The target is a bacteriocin-protection protein from the Terrabacteria group. The site is mostly a surface of beta strands, with small residues in the middle, aromatic side chains around them, and loops and helices at the rim.

Target sequence: MKSGDIYPTLAFATQQDWETWLEQHHGEARGVWVKLAKKGVALSSITYAEAVEGALCYGWIDGQAASYDAQYWLQKFTPRGPRSHWSQTNRAKVGALQAAGKMRAAGLRQVALAQADGRWER

The starting binder, an antibody Fv: VH: EVQLVESGGGLVQPGGSLRLSCAASGFTFSDDNMNWVRQAPGKGLEWVGQIGSKDNDYTTHYAESVKGRFTISRDDSKNSLYLQMNSLKTEDTAVYYCAREDIQVNNGFYWGQGTTVTVSS VL: DIVMTQTPLSLSVTPGQPASISCKSSQSLLIGKDFTLLNWVLQKPGQSPQRLIYEVSKRDSGVPDRFSGSGSGTDFTLKISRVEAEDVGVYYCMQSYQFPTFGQGTKLEIK

Here is the predicted structure of the unmutated complex.
């Protein structure tokens, strides 16, 4: 069985850097631990909100968070699976992202799957 | 000192509803992820769900066994965590613990005293 | 979900003797080179659970140094070098690499 790290641990200075990574990897990567700067730390880092926005655009979902060190905490992001939950907050964010023309085909596919199998209307 | 005090447990019939509360003190409640964990009589610990901190946009996650039936919420102005339980089953009989997850420092997982829910005809 | 498997499920130990509990996860809990989200939790009789060990081997505040954790990847061990009467209870391993899951528990009793 695997005993090593199965996801990269990466920091992104800007939302564009995150979205570029997702554009390149969203269809193949199994997940990523995103490093987010802790409160009061003077480091360039995307915020959780920016990370979620990018994930929604590419059909990915947030998972567990953890403290990593004095500078960073970690937020896991993975592709949405067939039973992944759609919170009211994330459904509203998708609406705004669609209106702004930001949703990508992969994200729209995940929305359509959730609508088709009833997970969207919860 | 970190304190977590659950309340609202009791006896309820299958199909009924119950709302649990957890009063928190001794830490900055809004900074932490909060969990519900339960323990059926004579059994081990089972995670029920989590609500994220303000920085995580209060995102909720649930165990498969409770999805669609349980709802976690929080009110940071009252330092309170809630578990709304609907469509209760006898399998939901357990002691319910609220648990603080300190993602700011050392991933500390701090448990309350628990409140007992009994689902029985 | 990550399945956590503990062995043994119960232990009966003479005071002063060592005890060892194994925990195996269904997948790696490793992040990067050396960061691993594996905890040990003790529930003493009639009490709430309490964390003993975090990040595989780090003792929580107030935990005696006779408790030690080790392991990597998927295989983890909690050792008590000299069991004392106050150590009775149920020990759980817990992962937080995903949303938490727990081992079945190991009941420690004094013989």
């Amino acid at each position: 069985m695997k005993s090593g790290d199965i996801y990269p641990t990466l920091a992104f200075a800007t939302q564009q850097d995150w979205e570029t990574w997702l554009e390149q990897h969203h269809g193949e990567a199994r997940g990523v631990w995103v490093k987010l700067a802790k409160k009061g730390v003077a480091l360039s880092s995307i915020t959780y909100a920016e990370a979620v926005e990018g994930a929604l655009c590419y059909g990915w979902i947030d998972g567990q968070a953890a403290s990593y060190d004095a500078q960073y905490w970690l937020q896991k992001f993975t592709p949405r699976g067939p039973r992944s939950h759609w919170s009211q907050t994330n459904r509203a964010k998708v609406g705004a992202l669609q209106a702004a023309g930001k949703m990508r085909a992969a994200g729209l596919r995940q929305v359509a799957l959730a609508q088709a199998d009833g997970r969207w209307e919860r | 000192e970190v304190q977590l005090v659950e309340s609202g447990g009791g006896l309820v019939q299958p199909g009924g509803s119950l709302r649990l509360s957890c009063a928190a003190s001794g830490f900055t409640f809004s900074d932490d992820n909060m969990n519900w964990v339960r323990q059926a009589p004579g059994k081990g610990l089972e995670w029920v769900g989590q609500i994220g901190s303000k920085d995580n946009d209060y995102t909720t996650h649930y165990a498969e066994s409770v999805k669609g039936r349980f709802t976690i919420s929080r009110d940071d102005s009252k330092n309170s965590l809630y578990l709304q339980m609907n469509s209760l089953k006898t399998e939901d009989t357990a002691v319910y613990y609220c648990a603080r997850e300190d993602i700011q420092v050392n991933n500390g997982f701090y448990w309350g005293q628990g409140t007992t829910v009994t689902v029985s005809s | 979900d990550i399945v956590m498997t503990q062995t043994p499920l119960s232990l009966s130990v003479t005071p002063g003797q060592p005890a060892s509990i194994s925990c195996k996860s269904s997948q790696s809990l490793l992040i990067g080179k050396d960061f691993t989200l594996l905890n040990w939790v003790l529930q003493k009789p009639g009490q709430s659970p309490q964390r003993l060990i975090y990040e595989v081997s780090k003792r929580d505040s107030g935990v005696p140094d006779r408790f030690s954790g080790s392991g990597s990847g998927t295989d983890f061990t909690l050792k008590i070098s000299r069991v004392e009467a106050e150590d009775v209870g149920v020990y759980y391993c817990m992962q937080s690499y995903q949303f938490p899951t727990f081992g079945q528990g190991t009941k420690l009793e004094i013989k």

Nothing here has been measured: the structures and all effects on binding are a model's predictions. H: and L: mark the binder's heavy and light chains, and residues without a prefix belong to the target. Numbering runs sequentially along each chain and follows no antibody scheme. Each step is made on, and compared with, the best design so far, which I call the template.

At the start, CDR-H3 lies along A65, A66 and S67, hydrogen bonding to the last of these. CDR-H2 covers Y48 and W73 and forms salt bridges with K39 and K93, while the light chain rests on W33, Y68 and L74.

Step 1 is L:L37->F, at a CDR-L1 leucine that sits against A66. Predicted binding is reduced. The variant cannot be placed reliably on the target, so there are no new contacts to read. A rigid phenyl ring may simply need more room than there is beside A66. The leucine stays.

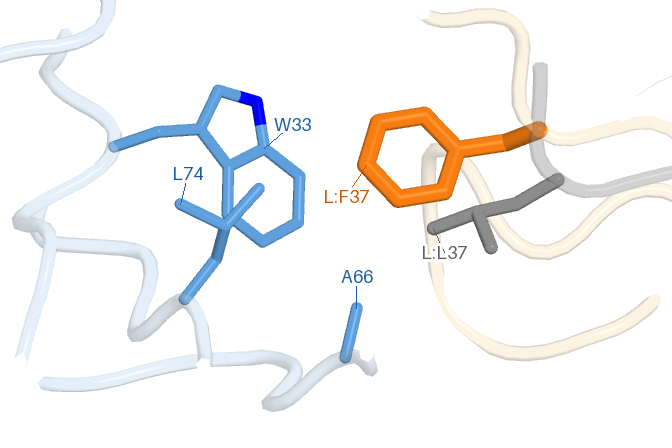
L:L37->F, with the old side chain in gray, the new one in orange, and target residues W33, A66 and L74 in blue. Dashes in these pictures mark polar contacts in a single prediction; a bond that most other predictions lack is treated as absent in the text.

Step 2, L:L30->Y, changes a leucine in the same loop that has no consistent contact with the target. Predicted binding is greatly reduced, and the modelled complex becomes uncertain. No lost contact explains this. One possibility is that the leucine supports the shape of CDR-L1, positioning L:I31 and L:F35 for their contacts.

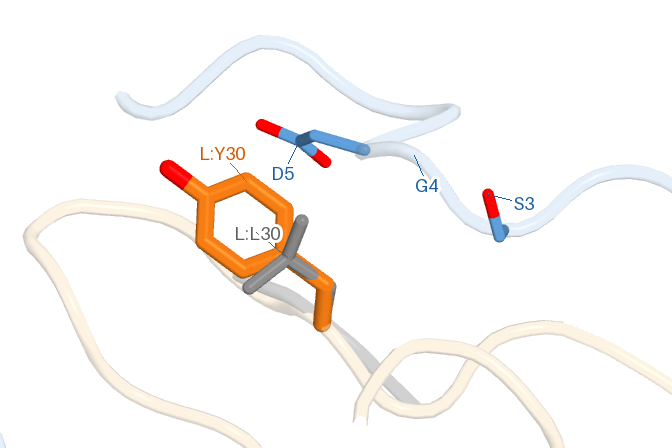
L:L30->Y near S3, G4 and D5, with the variant overlaid on the template's pose.

Step 3 pairs H:D55->S with H:V105->T. The CDR-H2 aspartate forms a salt bridge with K39, and the CDR-H3 valine has a backbone hydrogen bond to S67. Together the substitutions reduce predicted binding and leave no dependable pose. Losing the charge is a plausible cause, since serine cannot form a salt bridge whereas threonine could keep a backbone bond, but neither change is tested alone.

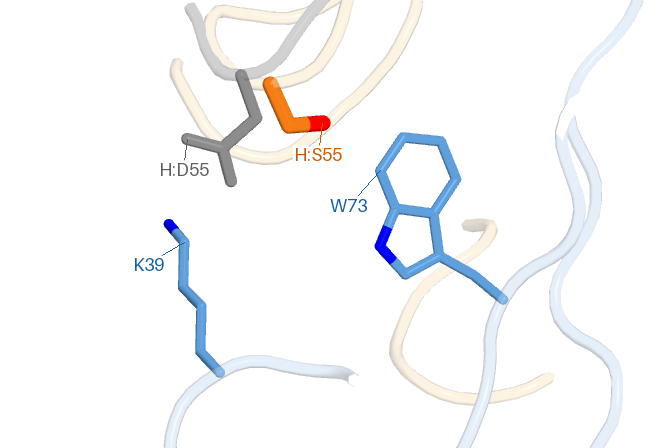
H:D55->S beside K39 and W73, superimposed on the template's pose.

Step 4 combines H:N56->W and L:F35->M. The asparagine, in CDR-H2, lies against Y48 and W73 and hydrogen bonds to Q75. The phenylalanine, in CDR-L1, touches Y68 and L74. Predicted binding is improved, and both substitutions enter the template.

H:W56 keeps the asparagine's partners and also reaches A65, while H:I103 gains a backbone hydrogen bond to W73. L:M35 holds Y68 but loses L74. An indole offers a broad nonpolar face along with a hydrogen bond donor, which should suit an aromatic patch next to a glutamine. Still, the improvement belongs to the pair.

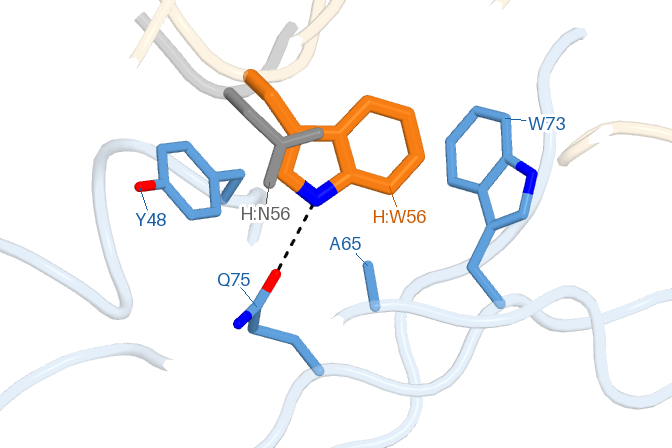
H:N56->W among Y48, A65, W73 and Q75.

Step 5 makes H:T59->N and H:E101->S. In the template, the CDR-H2 threonine hydrogen bonds to Y48 and the CDR-H3 glutamate to Q64. The result is a large reduction in predicted binding, with no trustworthy structure to inspect. Both replacements are polar, but hydrogen bonds depend on reach and direction: serine is much shorter than glutamate, and asparagine holds its polar atoms farther out than threonine. Either change could be responsible.

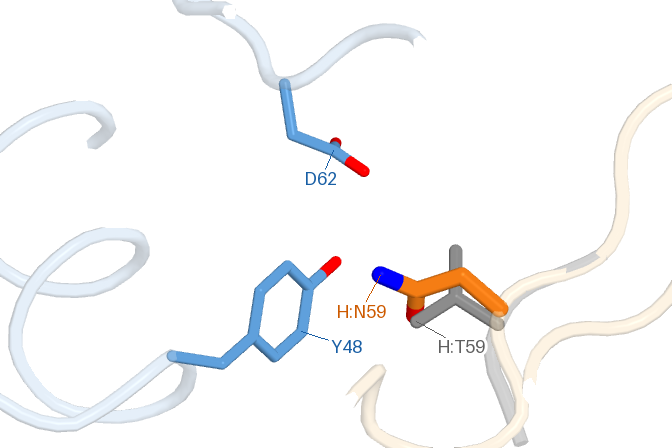
H:T59->N with Y48 and D62, shown in the template's pose.

Step 6 tries H:T59->M with L:L30->N, replacing the threonine bonded to Y48 and the leucine that lacks a steady target partner. Predicted binding is sharply reduced, and the binder's placement is again uncertain. Methionine has no hydroxyl to offer Y48, and asparagine would be a poor substitute if the leucine gives its loop nonpolar support. The two effects cannot be separated here.

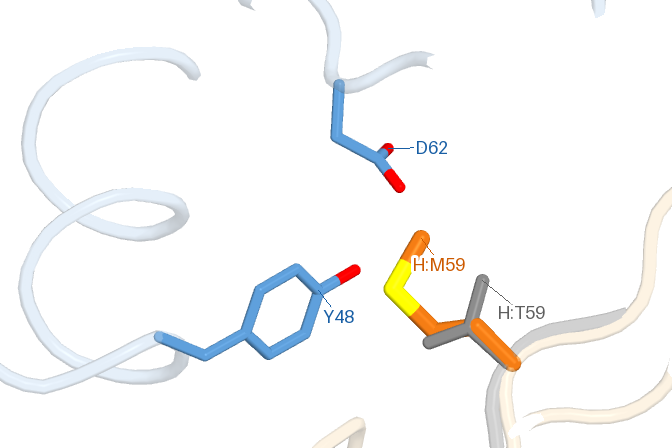
H:T59->M next to Y48 and D62, overlaid on the template's pose.

Step 7 brings four substitutions: H:T59->S, H:V105->N, L:M35->F and L:S96->N. Beforehand, the threonine bonds to Y48, the valine has its backbone bond to S67, the methionine rests on Y68, and the CDR-L3 serine only grazes Q64. This set improves predicted binding, and all four are carried forward.

H:S59 keeps a hydroxyl and the bond to Y48, H:N105 keeps the backbone bond, and L:N96 remains at the edge of Q64. The restored L:F35 covers L74 as well as Y68, and L:L37 regains its contact with A66. Fuller light chain packing is a reasonable explanation, though no single substitution can take the credit.

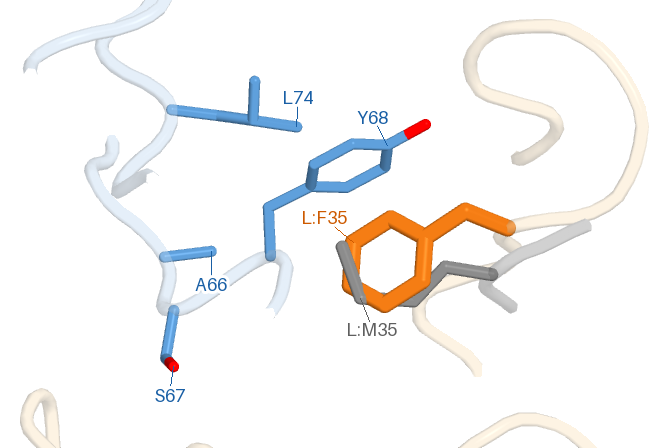
L:M35->F with A66, S67, Y68 and L74.

Step 8 is L:L37->V plus L:Y97->L. The leucine touches A66, while the CDR-L3 tyrosine lies against Y7, W33 and K76 and has a backbone hydrogen bond to K76. Predicted binding is greatly reduced. L:V37 makes no steady contact, and L:L97 retains only W33. A peripheral contact between L:T74 and M1 also goes. New hydrogen bonds from H:I103 to S67 and from L:N96 to Q64 do not make up the difference, probably because the smaller side chains leave too much surface uncovered.

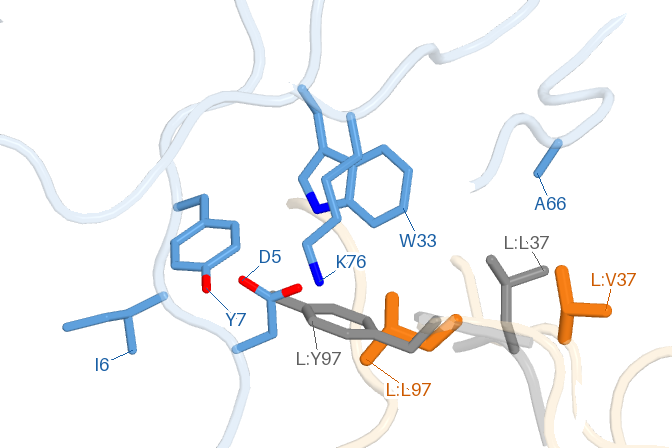
L:Y97->L and L:L37->V with D5, I6, Y7, W33, A66 and K76.

Step 9 makes L:F35->L alone, replacing the ring that spans Y68 and L74. Predicted binding is essentially unchanged, so the template keeps phenylalanine. The leucine touches only Y68, and L:L37 loses A66. Elsewhere, H:D31 gains a salt bridge with K39, H:Q104 meets W73, and L:N96 forms a backbone bond to Q64. These shifts may offset one another, or the contact with L74 may matter little at this position.

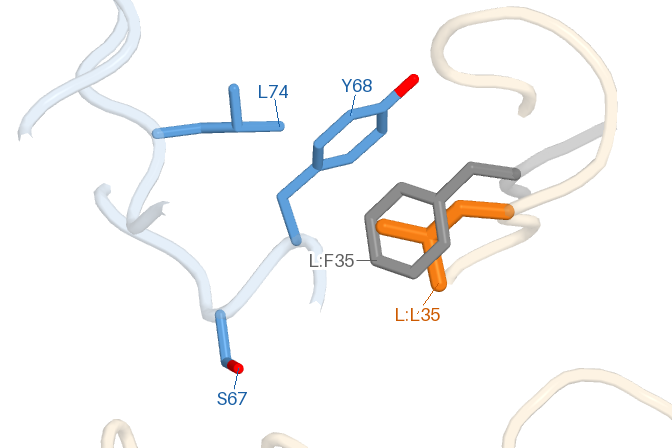
L:F35->L beside S67, Y68 and L74.

Step 10, H:I103->F, changes the CDR-H3 residue that sits over A65 and A66 with a backbone bond to W73. A large reduction in predicted binding follows. The phenylalanine touches both alanines and W73, but its backbone bond goes to S67. H:Q50 and H:E101 both lose their hydrogen bonds to Q64, and L:T74 leaves M1. The larger ring seems to fit only by disturbing the surrounding interface.

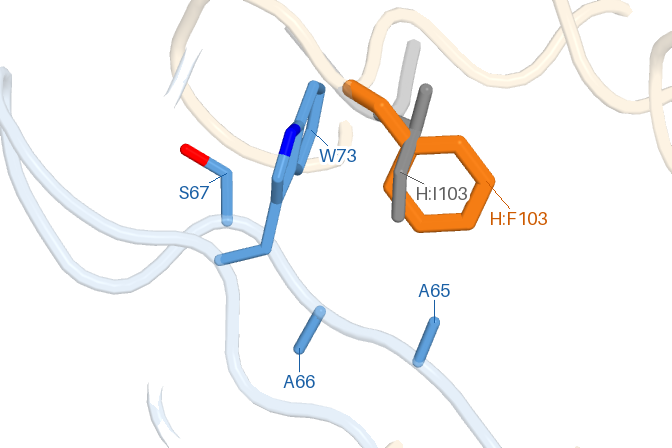
H:I103->F with A65, A66, S67 and W73.

Step 11 joins H:W56->V to H:Q104->S. The tryptophan covers Y48, A65 and W73 and bonds to Q75, and the CDR-H3 glutamine has a backbone bond to K38. Predicted binding is strongly reduced.

H:V56 keeps Y48 and W73 but loses A65 and Q75, and H:S104 merely brushes K38 and S67. Other residues change partners: H:S59 trades Y48 for D62, the H:I103 backbone trades W73 for S67, and L:F35 trades L74 for S67. Valine's short reach and lack of a side-chain donor could explain part of the loss, although the serine may contribute too.

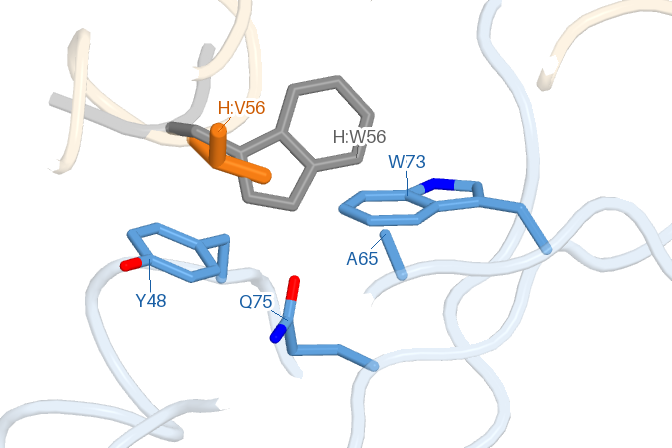
H:W56->V among Y48, A65, W73 and Q75.

Step 12 is H:D57->Y, at a CDR-H2 aspartate that leans on Y48 and forms a salt bridge with K93. This substitution greatly reduces predicted binding. The tyrosine contacts Y48 and A49, but the salt bridge is gone, as is the bond from H:Q50 to Q64. Extra nonpolar contact is apparently a poor exchange for a compact negative charge facing a lysine.

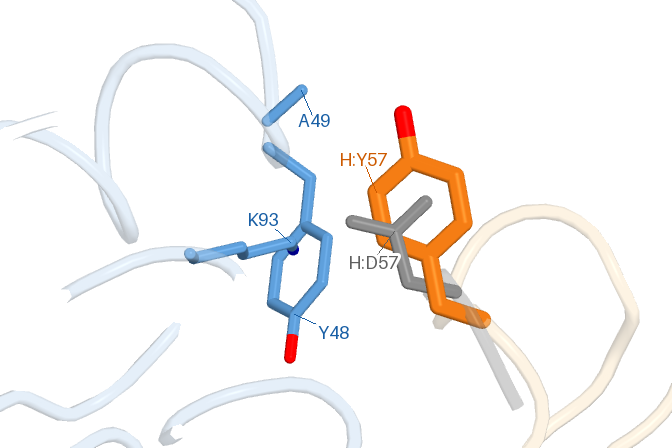
H:D57->Y near Y48, A49 and K93.

Step 13 makes L:S28->R, L:F35->L, L:L37->K and L:Y97->L. In the template, the serine touches S3, the phenylalanine Y68 and L74, and the leucine A66. The tyrosine meets Y7, W33 and K76, with its backbone bond to K76. Predicted binding is markedly reduced.

L:R28 now lies against I6, L:L35 keeps only Y68, L:K37 hardly reaches A66, and L:L97 keeps only W33. The heavy chain gains a salt bridge from H:D31 to K39 and a backbone bond from H:I103 to S67. Since L:F35->L is neutral alone, suspicion falls on the others, particularly the two positions also changed in step 8.

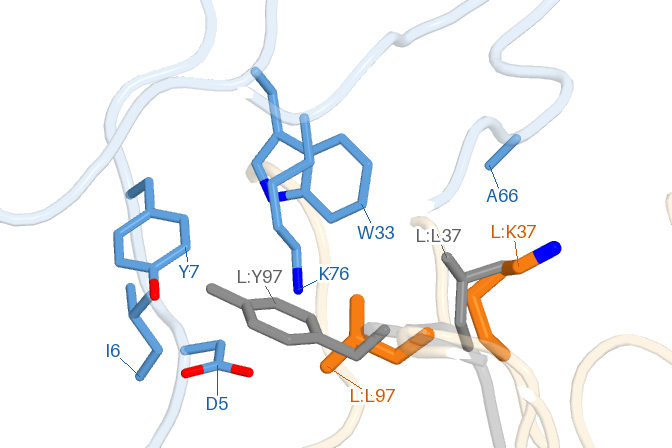
L:Y97->L and L:L37->K with D5, I6, Y7, W33, A66 and K76.

Step 14, H:N33->H, replaces a CDR-H1 asparagine with no consistent target contact. Predicted binding is improved, and the histidine joins the template. It makes only glancing contact with A65. Framework residue H:Y62 gains a contact with target H85, while H:D57 comes off Y48 and H:E101 loses its bond to Q64. These contacts do not clearly explain the gain, though the ring may adjust how the heavy chain sits.

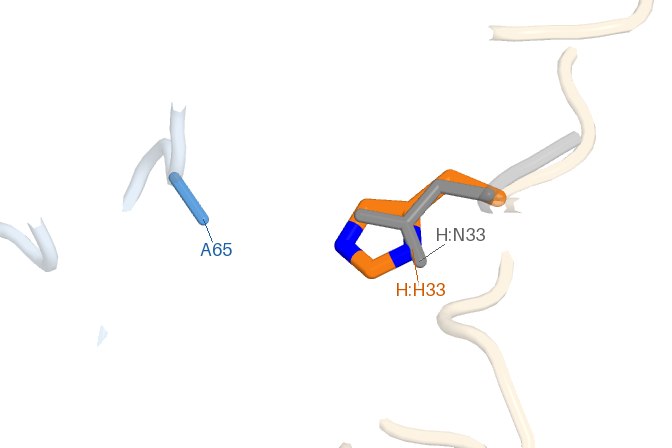
H:N33->H beside A65.

Step 15 combines H:W56->N and L:L30->V. The tryptophan contacts Y48, A65, W73 and Q75, and the leucine still has no steady partner. The pair leaves predicted binding greatly reduced, and neither substitution is kept.

H:N56 holds Y48, W73 and the Q75 bond but loses A65, and L:V30 skims G4 and D5. The backbone bond from H:I103 to W73 disappears, along with the packing of H:Y62 on target H85 and H:E64 on R83. Contacts return between H:D31 and K39, H:D57 and Y48, and H:E101 and Q64. The result fits a preference for tryptophan's larger surface, but it also fits a structural role for L:L30.

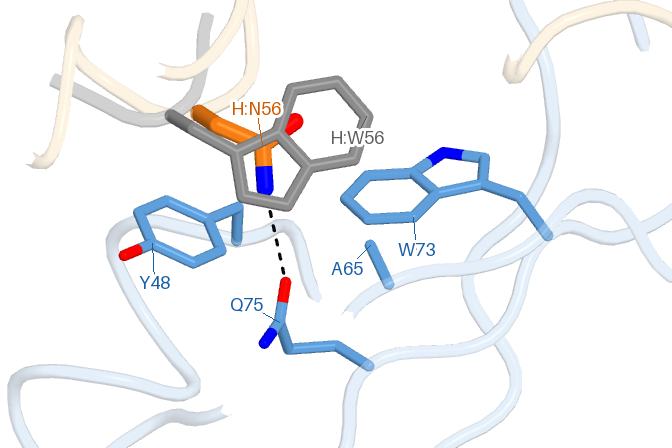
H:W56->N among Y48, A65, W73 and Q75.

The best design overall is the template from step 14, whose predicted binding is greatly improved over the start and whose interface is modelled with confidence. It carries H:N33->H, H:N56->W, H:T59->S, H:V105->N and L:S96->N.

Its sequence: VH: EVQLVESGGGLVQPGGSLRLSCAASGFTFSDDHMNWVRQAPGKGLEWVGQIGSKDWDYSTHYAESVKGRFTISRDDSKNSLYLQMNSLKTEDTAVYYCAREDIQNNNGFYWGQGTTVTVSS VL: DIVMTQTPLSLSVTPGQPASISCKSSQSLLIGKDFTLLNWVLQKPGQSPQRLIYEVSKRDSGVPDRFSGSGSGTDFTLKISRVEAEDVGVYYCMQNYQFPTFGQGTKLEIK

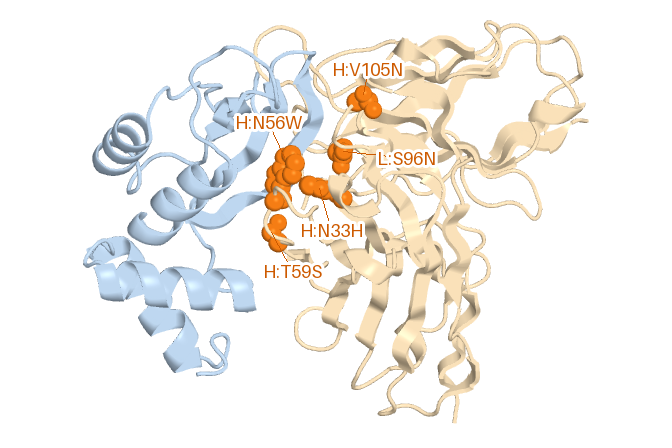
The whole final complex, with the target in pale blue, the binder in pale orange, and side chains that differ from the start as orange spheres.

For this target, the predictions favor medium-sized aliphatic side chains over the central alanines and aromatic ones on the flanks. H:I103 and L:L37 cover the middle, and phenylalanine at either position reduces predicted binding. H:W56 spans Y48, A65 and W73, and L:Y97 lies on W33 and K76. Smaller residues at those two positions fare poorly, though always alongside other substitutions. Against Y68, L:F35 can be exchanged for leucine.

Around that core, the predictions favor acids facing the lysines, clearly for H:D57 at K93 and more tentatively for H:D55 at K39. The best design also has a small hydroxyl side chain, H:S59, bonded to Y48, polar partners for Q64 in H:Q50 and L:N96, and backbone hydrogen bonds linking CDR-H3 to K38, S67 and W73. H:H33 is the only substitution shown to improve predicted binding on its own. Avoid crowding the center, trimming the flanking tryptophan and tyrosine, or removing those acids, and be wary of replacing L:L30, which appears to matter even without a steady contact with the target.